Changing a nanobody against a RelE/ParE family toxin

The target is a type II toxin-antitoxin system RelE/ParE family toxin from Pseudomonadota.

Target sequence: MSVFKTKLFHDWQKKEDIPDKSLCSAIDEMSRGLIDANLGGGLVKKRIARPGAGKSSGFRTLLATNKNDKWFFVYGFAKNDRDNIENQEIQALKKLAAVLLGMDVIAINKLLADKELKEICKYEK

Starting nanobody, numbered sequentially along the chain: QVQLQESGGGLVQAGGSLRLSCAVSGISISDTIGYWYRQAPGKQRELVAIILEFGITSYADSAKGRFTISRDNTKNTVYLQMDNLKPEDTAVYYCNALDAGGSYWGQGTQVTVSS

The two are predicted to dock like this:
Amino acid sequence: MSVFKTKLFHDWQKKEDIPDKSLCSAIDEMSRGLIDANLGGGLVKKRIARPGAGKSSGFRTLLATNKNDKWFFVYGFAKNDRDNIENQEIQALKKLAAVLLGMDVIAINKLLADKELKEICKYEK
Amino acid sequence: QVQLQESGGGLVQAGGSLRLSCAVSGISISDTIGYWYRQAPGKQRELVAIILEFGITSYADSAKGRFTISRDNTKNTVYLQMDNLKPEDTAVYYCNALDAGGSYWGQGTQVTVSS
Repeated sequence: MSVFKTKLFHDWQKKEDIPDKSLCSAIDEMSRGLIDANLGGGLVKKRIARPGAGKSSGFRTLLATNKNDKWFFVYGFAKNDRDNIENQEIQALKKLAAVLLGMDVIAINKLLADKELKEICKYEK
Repeated sequence: QVQLQESGGGLVQAGGSLRLSCAVSGISISDTIGYWYRQAPGKQRELVAIILEFGITSYADSAKGRFTISRDNTKNTVYLQMDNLKPEDTAVYYCNALDAGGSYWGQGTQVTVSS
């Protein structure tokens, strides 16, 4: 199983102080079928709990996934900042999902080397 | 301080073209989602075009095939090329950039399309 973040998602995640451990826990949940919404085109939504948050909490994340061995975090926002995502944004993110899920290993490795992607949730056996 | 400044609007005859520019300072547009919105008098603001990572773009139905969003990372500028303009495209056009720190808006540029 391979889990990635886009650069945009990584920068947002760092700004919001979300640890990679929270993202990896969400991947474990989603691999068991616990997703918050299936938006089609390989795009899924998952809520991440805000650590130590008061009444207003929760992050929404969007992922590109084949629901098997490939997971890409592509977008995130705090629920306080936005109620929802525009339809045109969803359509753009579905196009991004198609590109990411269609990449072979050579293309993925190039994006990792260029720091346009970052791999996380590497499991020890 | 983040600033977005639109330019390139004006008066144009139907069928004509305009290129809008959004000069950005204080953040790198390569690290953002770029948007163009427009608002006609008495109407709600509508999303016209999006540009995000890896050159992915999307358009409102009213803009498809006529408008092209692009950006130049070396000039830190987002563009909207508008071709085959129609009177119903008359509006104030706003650029918007979303990065990790928030959402930032320009003050708008007027586009007027005469019949």

All structures, and all judgments of whether a change strengthens, weakens or preserves binding, are computed rather than measured.

1. Can you tell me whether the A100Y variant gains or loses affinity relative to the starting design? Result: It is predicted to lose affinity. The binder's Ala100, in CDR3, rests against Asp11 on a target helix. Tyrosine keeps that contact and reaches the target's Lys15, while CDR2 also gains contacts. These additions do not explain the loss, though a ring may be awkward to accommodate here. The starting nanobody remains the working design.

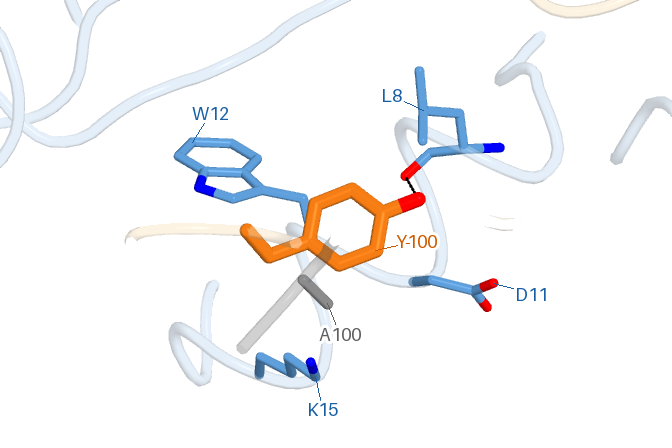
A100Y, with the old side chain in gray, the new one in orange, and target residues Leu8, Asp11, Trp12 and Lys15 in blue. Only one of the repeated predictions is pictured each time, with dashes for its possible hydrogen bonds; the text counts only contacts that most of the models share.

2. Does D31Y reduce the binder's affinity for the target? Result: No, predicted affinity increases. In CDR1, Asp31 forms a salt bridge with the target's Lys7 but also lies near its negatively charged Asp11. Tyrosine gives up the bridge and leans against Lys7, while a second pairing of like charges, binder Glu53 with target Glu116, also disappears. Relief of repulsion plausibly outweighs the lost attraction. D31Y joins the working design.

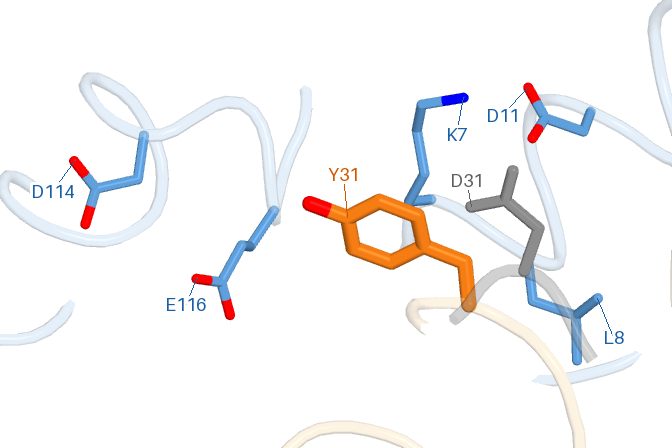
D31Y beside target residues Lys7, Leu8, Asp11, Asp114 and Glu116.

3. Would Y35T make the binder better? Result: Probably not; it looks worse in the model. The binder's Tyr35, in CDR1, lies against the target's Glu89 and hydrogen-bonds to it, whereas threonine only grazes target Ala92. The binder shifts, bringing its Tyr37 onto the target's Gln88 but drawing its Ile33 off target Tyr75. Threonine also has a hydroxyl, but apparently lacks the reach to use it here. Tyr35 stays.

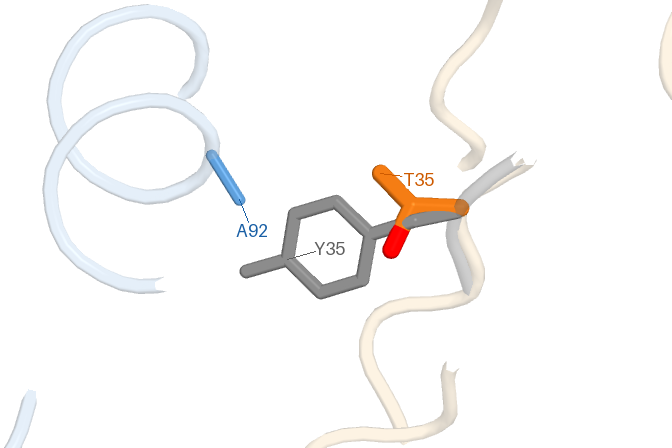
Y35T near target Ala92, with the old binder laid onto the new pose.

4. Would the A100W variant outcompete the working design for the target? Result: No, it is predicted to lose by a wide margin. The binder's Ala100 now touches both Asp11 and Trp12 of the target, and tryptophan keeps only the Trp12 contact. Binder Ile56 also parts from target Val99. Since tyrosine fares poorly here too, this CDR3 position seems better suited to a small side chain, and alanine is kept.

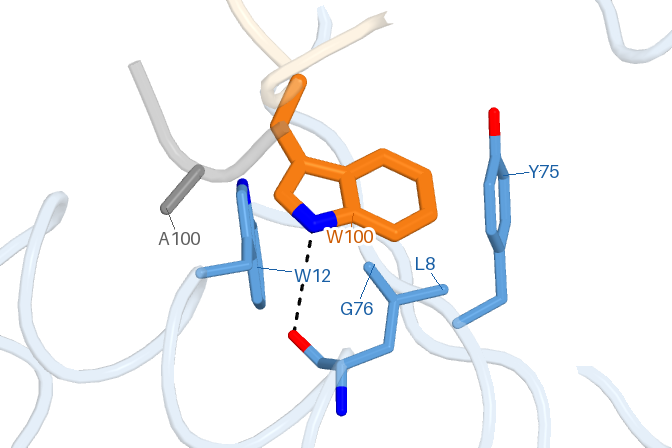
A100W among target residues Leu8, Trp12, Tyr75 and Gly76, with the old binder laid onto the new pose.

5. Tell me, does L52S compromise binding? Result: Yes, modelled binding is severely compromised. Leu52, in the binder's CDR2, sits on a nonpolar patch of target helix formed by Ala92, Leu93 and Leu96. Serine scarcely reaches Leu96, the binder moves, and its Tyr35 loses hold of the target's Glu89. A small polar group probably leaves the patch poorly covered and unsettles the contacts around it. The working design keeps leucine.

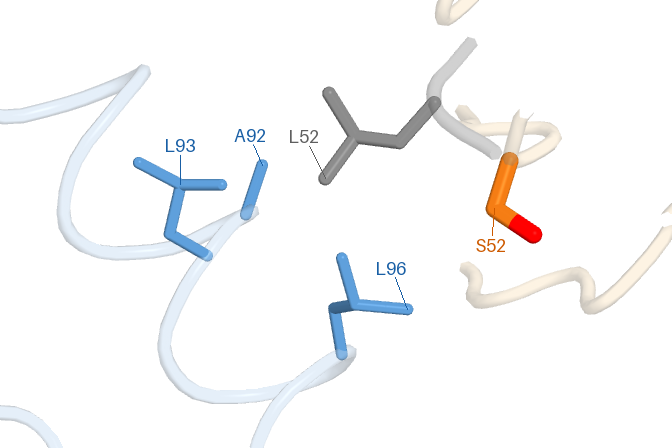
L52S facing target residues Ala92, Leu93 and Leu96.

6. In your opinion, does I33S push the binder's affinity up or down? Result: Down, and steeply, according to the prediction. In CDR1, Ile33 spans the target's Leu8 and Tyr75, meeting a helix and a strand with one hydrophobic side chain. The serine variant cannot be placed reliably on the target, so there are no new contacts to interpret. We can only infer that this nonpolar bridge helps seat the binder. Ile33 is retained.

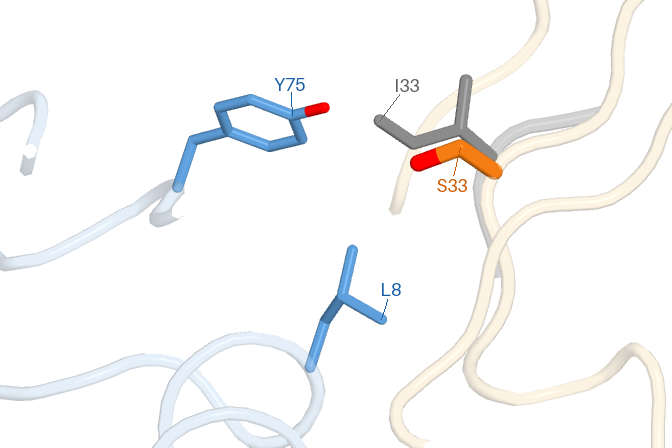
I33S with target residues Leu8 and Tyr75.

7. Could you say whether the L98I variant loses or gains affinity against the working design? Result: Its computed affinity falls. The binder's Leu98, in CDR3, presses against the target's Tyr75, while isoleucine only brushes that residue and target Arg82. The two side chains are alike in size and hydrophobicity, but isoleucine branches closer to the backbone, which may hold its bulk away from the tyrosine. The change is dropped.

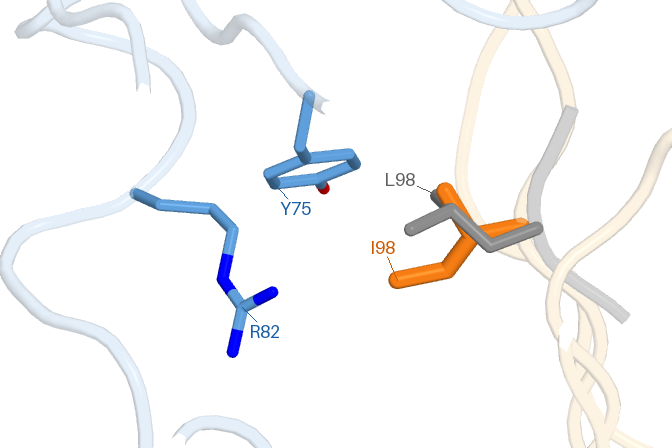
L98I beside target residues Tyr75 and Arg82.

8. Does S58N lower the binder's affinity? Result: No, affinity rises in the model. Ser58, in CDR2, simply touches the target's Ala92. Asparagine preserves this and adds hydrogen bonds to the target's Lys95 and the backbone of its Gln88. The backbones of binder framework residues Leu47 and Ala60 now bond to Gln88 as well. An amide can both donate and accept hydrogen bonds, which likely suits this polar stretch of helix. S58N is carried forward with D31Y.

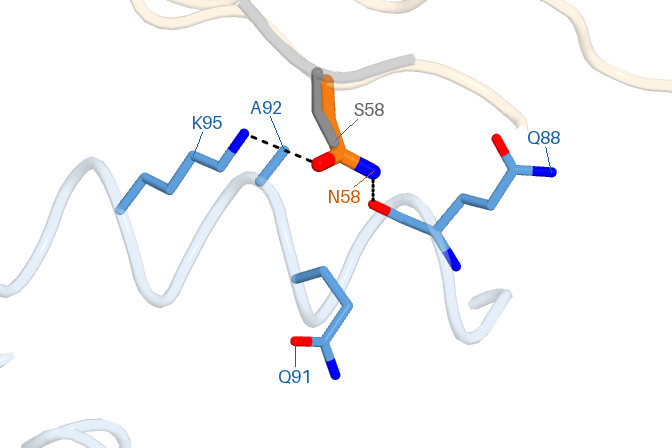
S58N among target residues Gln88, Gln91, Ala92 and Lys95.

9. Would L52N improve the binder? Result: Probably not; the prediction is far worse. Where the binder's Leu52 covers target Ala92, Leu93 and Leu96, asparagine makes only glancing contact with Ala92 and Leu96. Next door, binder Glu53 loses its hydrogen bonds to the target's Thr6, Lys7 and Leu8. Asparagine resembles leucine in outline, so its polarity is the likelier problem on this greasy surface. Leu52 stays.

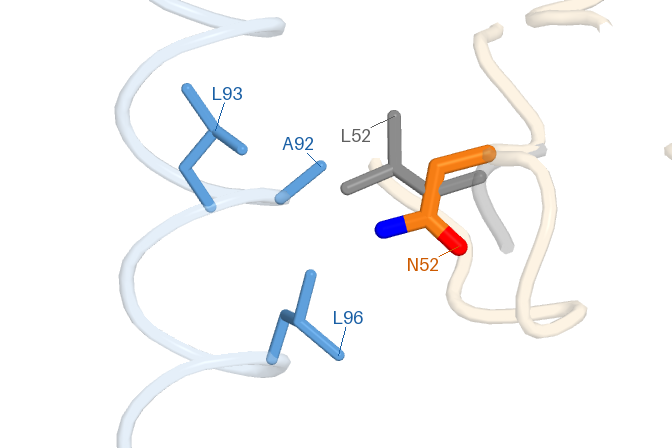
L52N opposite target residues Ala92, Leu93 and Leu96.

10. Would the L98Y variant beat the working design in a contest for the target? Result: Plausibly not; they are predicted to be evenly matched. Like the binder's Leu98, tyrosine lies against target Tyr75, and it adds a hydrogen bond to the backbone of target Gly76. That bond may merely repay the cost of taking a hydroxyl out of water. The working design is unchanged.

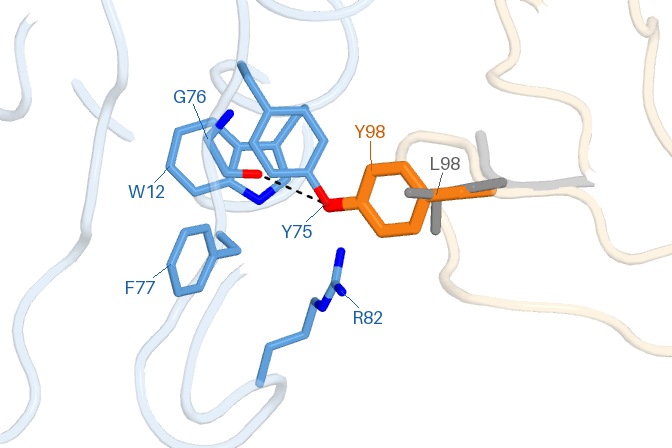
L98Y among target residues Trp12, Tyr75, Gly76, Phe77 and Arg82.

11. Can you tell me if E53V compromises binding? Result: No, predicted binding is about the same. The binder's Glu53, in CDR2, hydrogen-bonds to the target's Thr6 and to the backbone of its Lys7 and Leu8, and also rests on Leu8. Valine trades all this for a faint touch on target Leu96. The contacts do not explain the tie, though the cost of partly burying a charge might offset glutamate's bonds. Glu53 is kept.

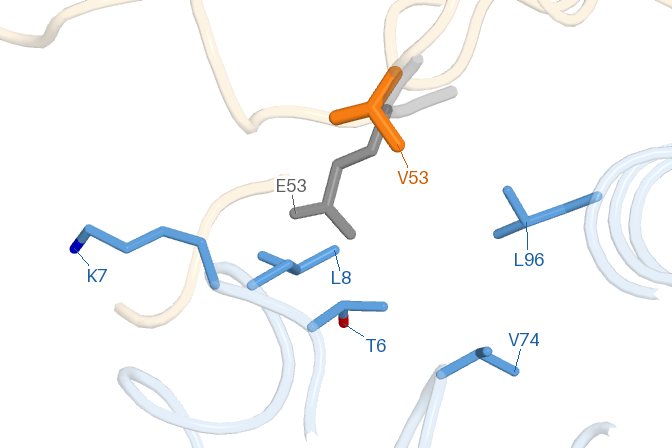
E53V with target residues Thr6, Lys7, Leu8, Val74 and Leu96.

12. Which way do you think L98Q moves the binder's affinity? Result: Up, by the computed comparison. Glutamine maintains the contact that the binder's Leu98 makes with target Tyr75 and adds a hydrogen bond to that same residue. Its flexible stem and amide tip seem to match tyrosine's mix of nonpolar and polar character, whereas the bond to target Gly76 in trial 10 brings no net gain. L98Q enters the working design.

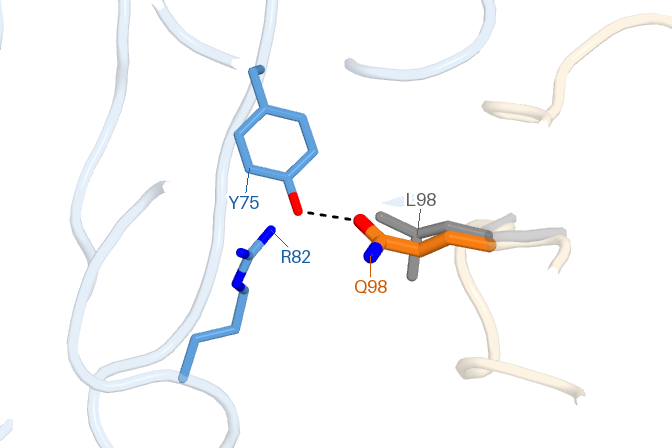
L98Q next to target residues Tyr75 and Arg82.

13. Would T57H give us a better binder? Result: Probably not; it is modelled as worse. The binder's Thr57, in CDR2, hydrogen-bonds to target Lys95 through its backbone, and histidine does the same. The only contact lost lies elsewhere, between binder Ile50 and target Gln88, so the cause is unclear. Threonine may help support the local backbone shape, and it remains in place.

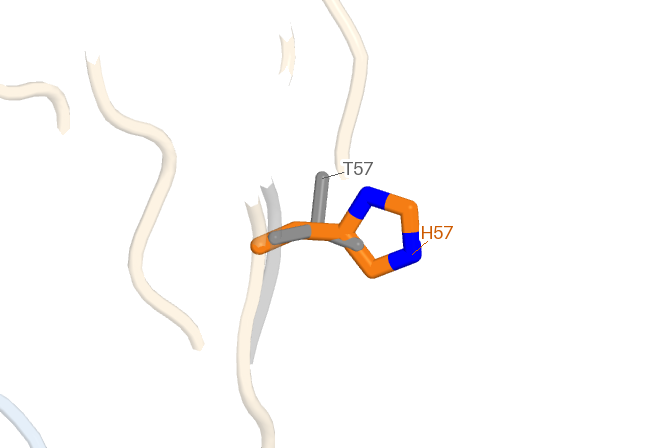
T57H, with no target residue close enough to be drawn.

14. Would the L52Y variant win the target away from the working design? Result: No, it is expected to lose. Tyrosine at binder position 52 still meets the target's Ala92 and Leu93 but misses Leu96, and binder Ile50 comes away from Ala92. The penalty is milder than with serine or asparagine, suggesting that a flat ring supplies useful nonpolar surface in a less suitable shape. Leucine is retained.

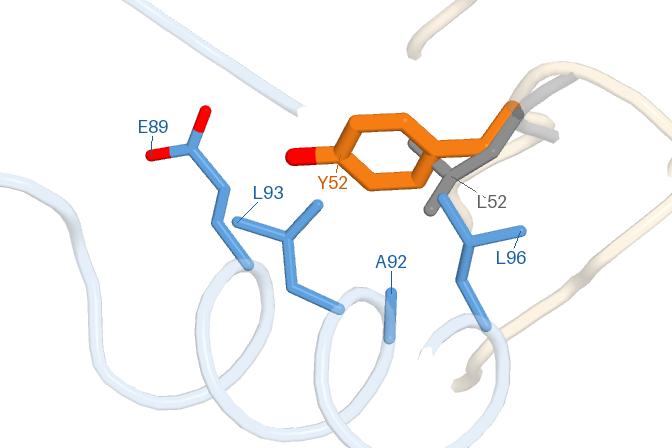
L52Y beside target residues Glu89, Ala92, Leu93 and Leu96.

15. Tell me, is binding harmed by I56M? Result: Yes, predicted binding is much weaker. In CDR2, Ile56 nestles against the target's Lys95, Leu96 and Val99. Methionine reaches the same residues, and only the contact between binder Ile50 and target Gln88 is lost, which hardly accounts for so large a drop. Perhaps a flexible chain costs more to fix in place than a compact, branched one. Ile56 stays.

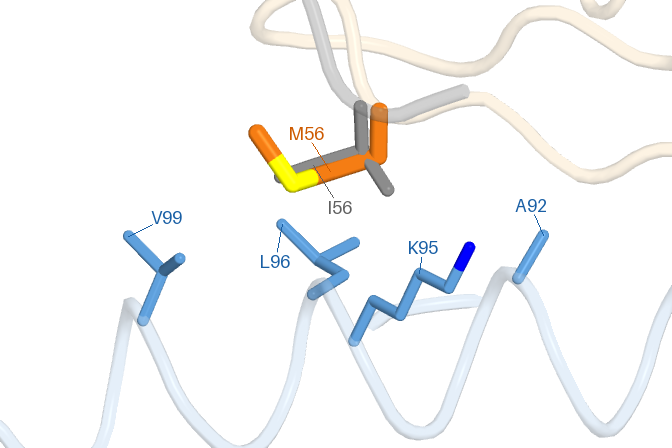
I56M among target residues Ala92, Lys95, Leu96 and Val99.

16. What is your view: does L52I send affinity up or down? Result: Neither direction, the prediction suggests. Isoleucine covers the same target residues as the binder's Leu52, namely Ala92, Leu93 and Leu96. Nearby, binder Ile56 exchanges target Val99 for Ala92, and binder Ile50 leaves target Gln88, here without evident cost. The patch appears to accept either branched aliphatic side chain. With nothing gained, the working design keeps leucine.

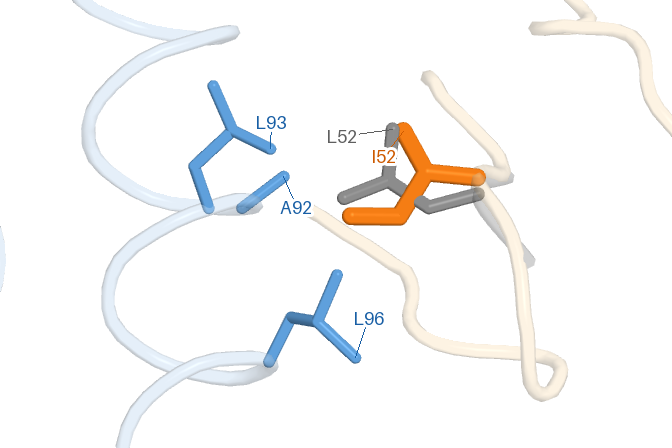
L52I facing target residues Ala92, Leu93 and Leu96.

17. Would you tell me whether the I50H variant gains or loses affinity relative to the working design? Result: It is predicted to lose a great deal. The binder's Ile50, in CDR2, lies across target Gln88, Glu89 and Ala92. Histidine touches them all, but binder Leu52 loses contact with target Leu96. A polar ring may fit this site poorly and disturb the neighbouring hydrophobic patch. The change is set aside.

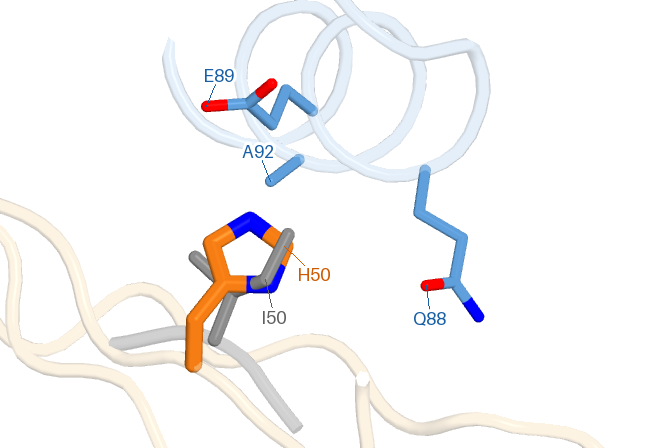
I50H against target residues Gln88, Glu89 and Ala92.

18. Does N58R reduce affinity for the target? Result: Yes, computed affinity decreases sharply. Arginine at binder position 58 keeps asparagine's contacts with target Gln91 and Ala92, and hydrogen-bonds to target Gln88. However, the bonds to the Gln88 backbone and to target Lys95 vanish, as does the bond from binder Leu47 to Gln88. Arginine is probably too long for that network, and its positive charge may be unwelcome near Lys95. Asn58 stays.

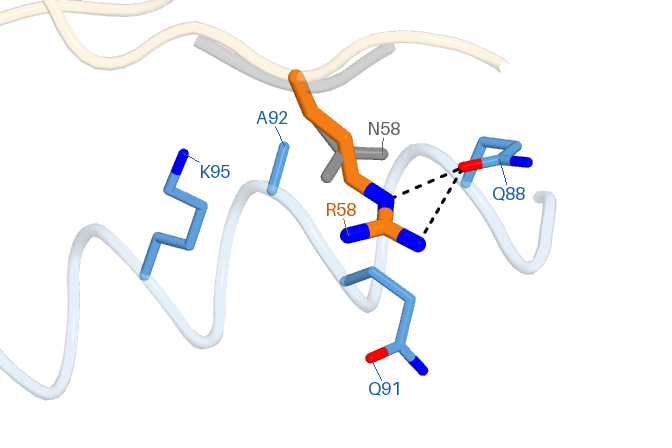
N58R among target residues Gln88, Gln91, Ala92 and Lys95.

The best design overall is D31Y/S58N/L98Q. It is predicted to bind far better than the starting nanobody, and its interface is modelled with confidence.

Final sequence: QVQLQESGGGLVQAGGSLRLSCAVSGISISYTIGYWYRQAPGKQRELVAIILEFGITNYADSAKGRFTISRDNTKNTVYLQMDNLKPEDTAVYYCNAQDAGGSYWGQGTQVTVSS

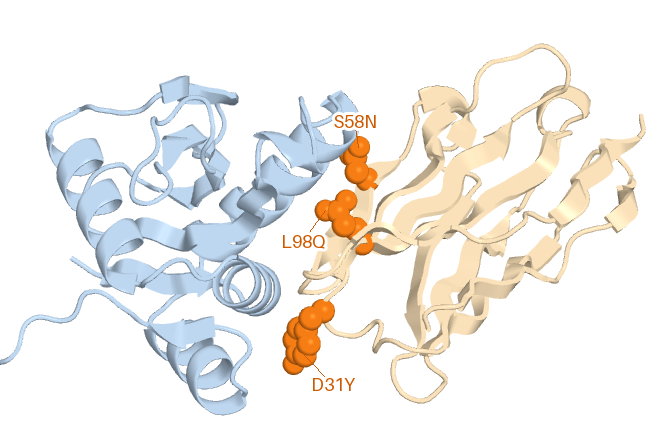
The whole final complex, with the target in pale blue, the binder in pale orange, and side chains that differ from the start as orange spheres.

What, then, does this target want from a binder? The predictions favor branched aliphatic side chains at the heart of the interface. The binder's Ile33 spans target Leu8 and Tyr75, while its Ile50, Leu52 and Ile56 follow the target helix from Gln88 to Val99. Isoleucine serves about as well as leucine at binder position 52.

Around that core, the predictions favor neutral polar side chains of suitable reach. On the binder, these are Tyr31 against target Lys7, Tyr35 bonding to target Glu89, Asn58 linking target Gln88 and Lys95, and Gln98 both touching and bonding to target Tyr75. Binder position 53 looks more forgiving, accepting valine in place of glutamate.

In the binder, the predictions argue against polar replacements at 33, 50 and 52, large rings at 100, an acid at 31, threonine at 35, methionine at 56, histidine at 57, arginine at 58 and isoleucine at 98. An added contact is not enough by itself: the predicted gains come where a side chain's length, shape and charge all appear to suit the surface it faces.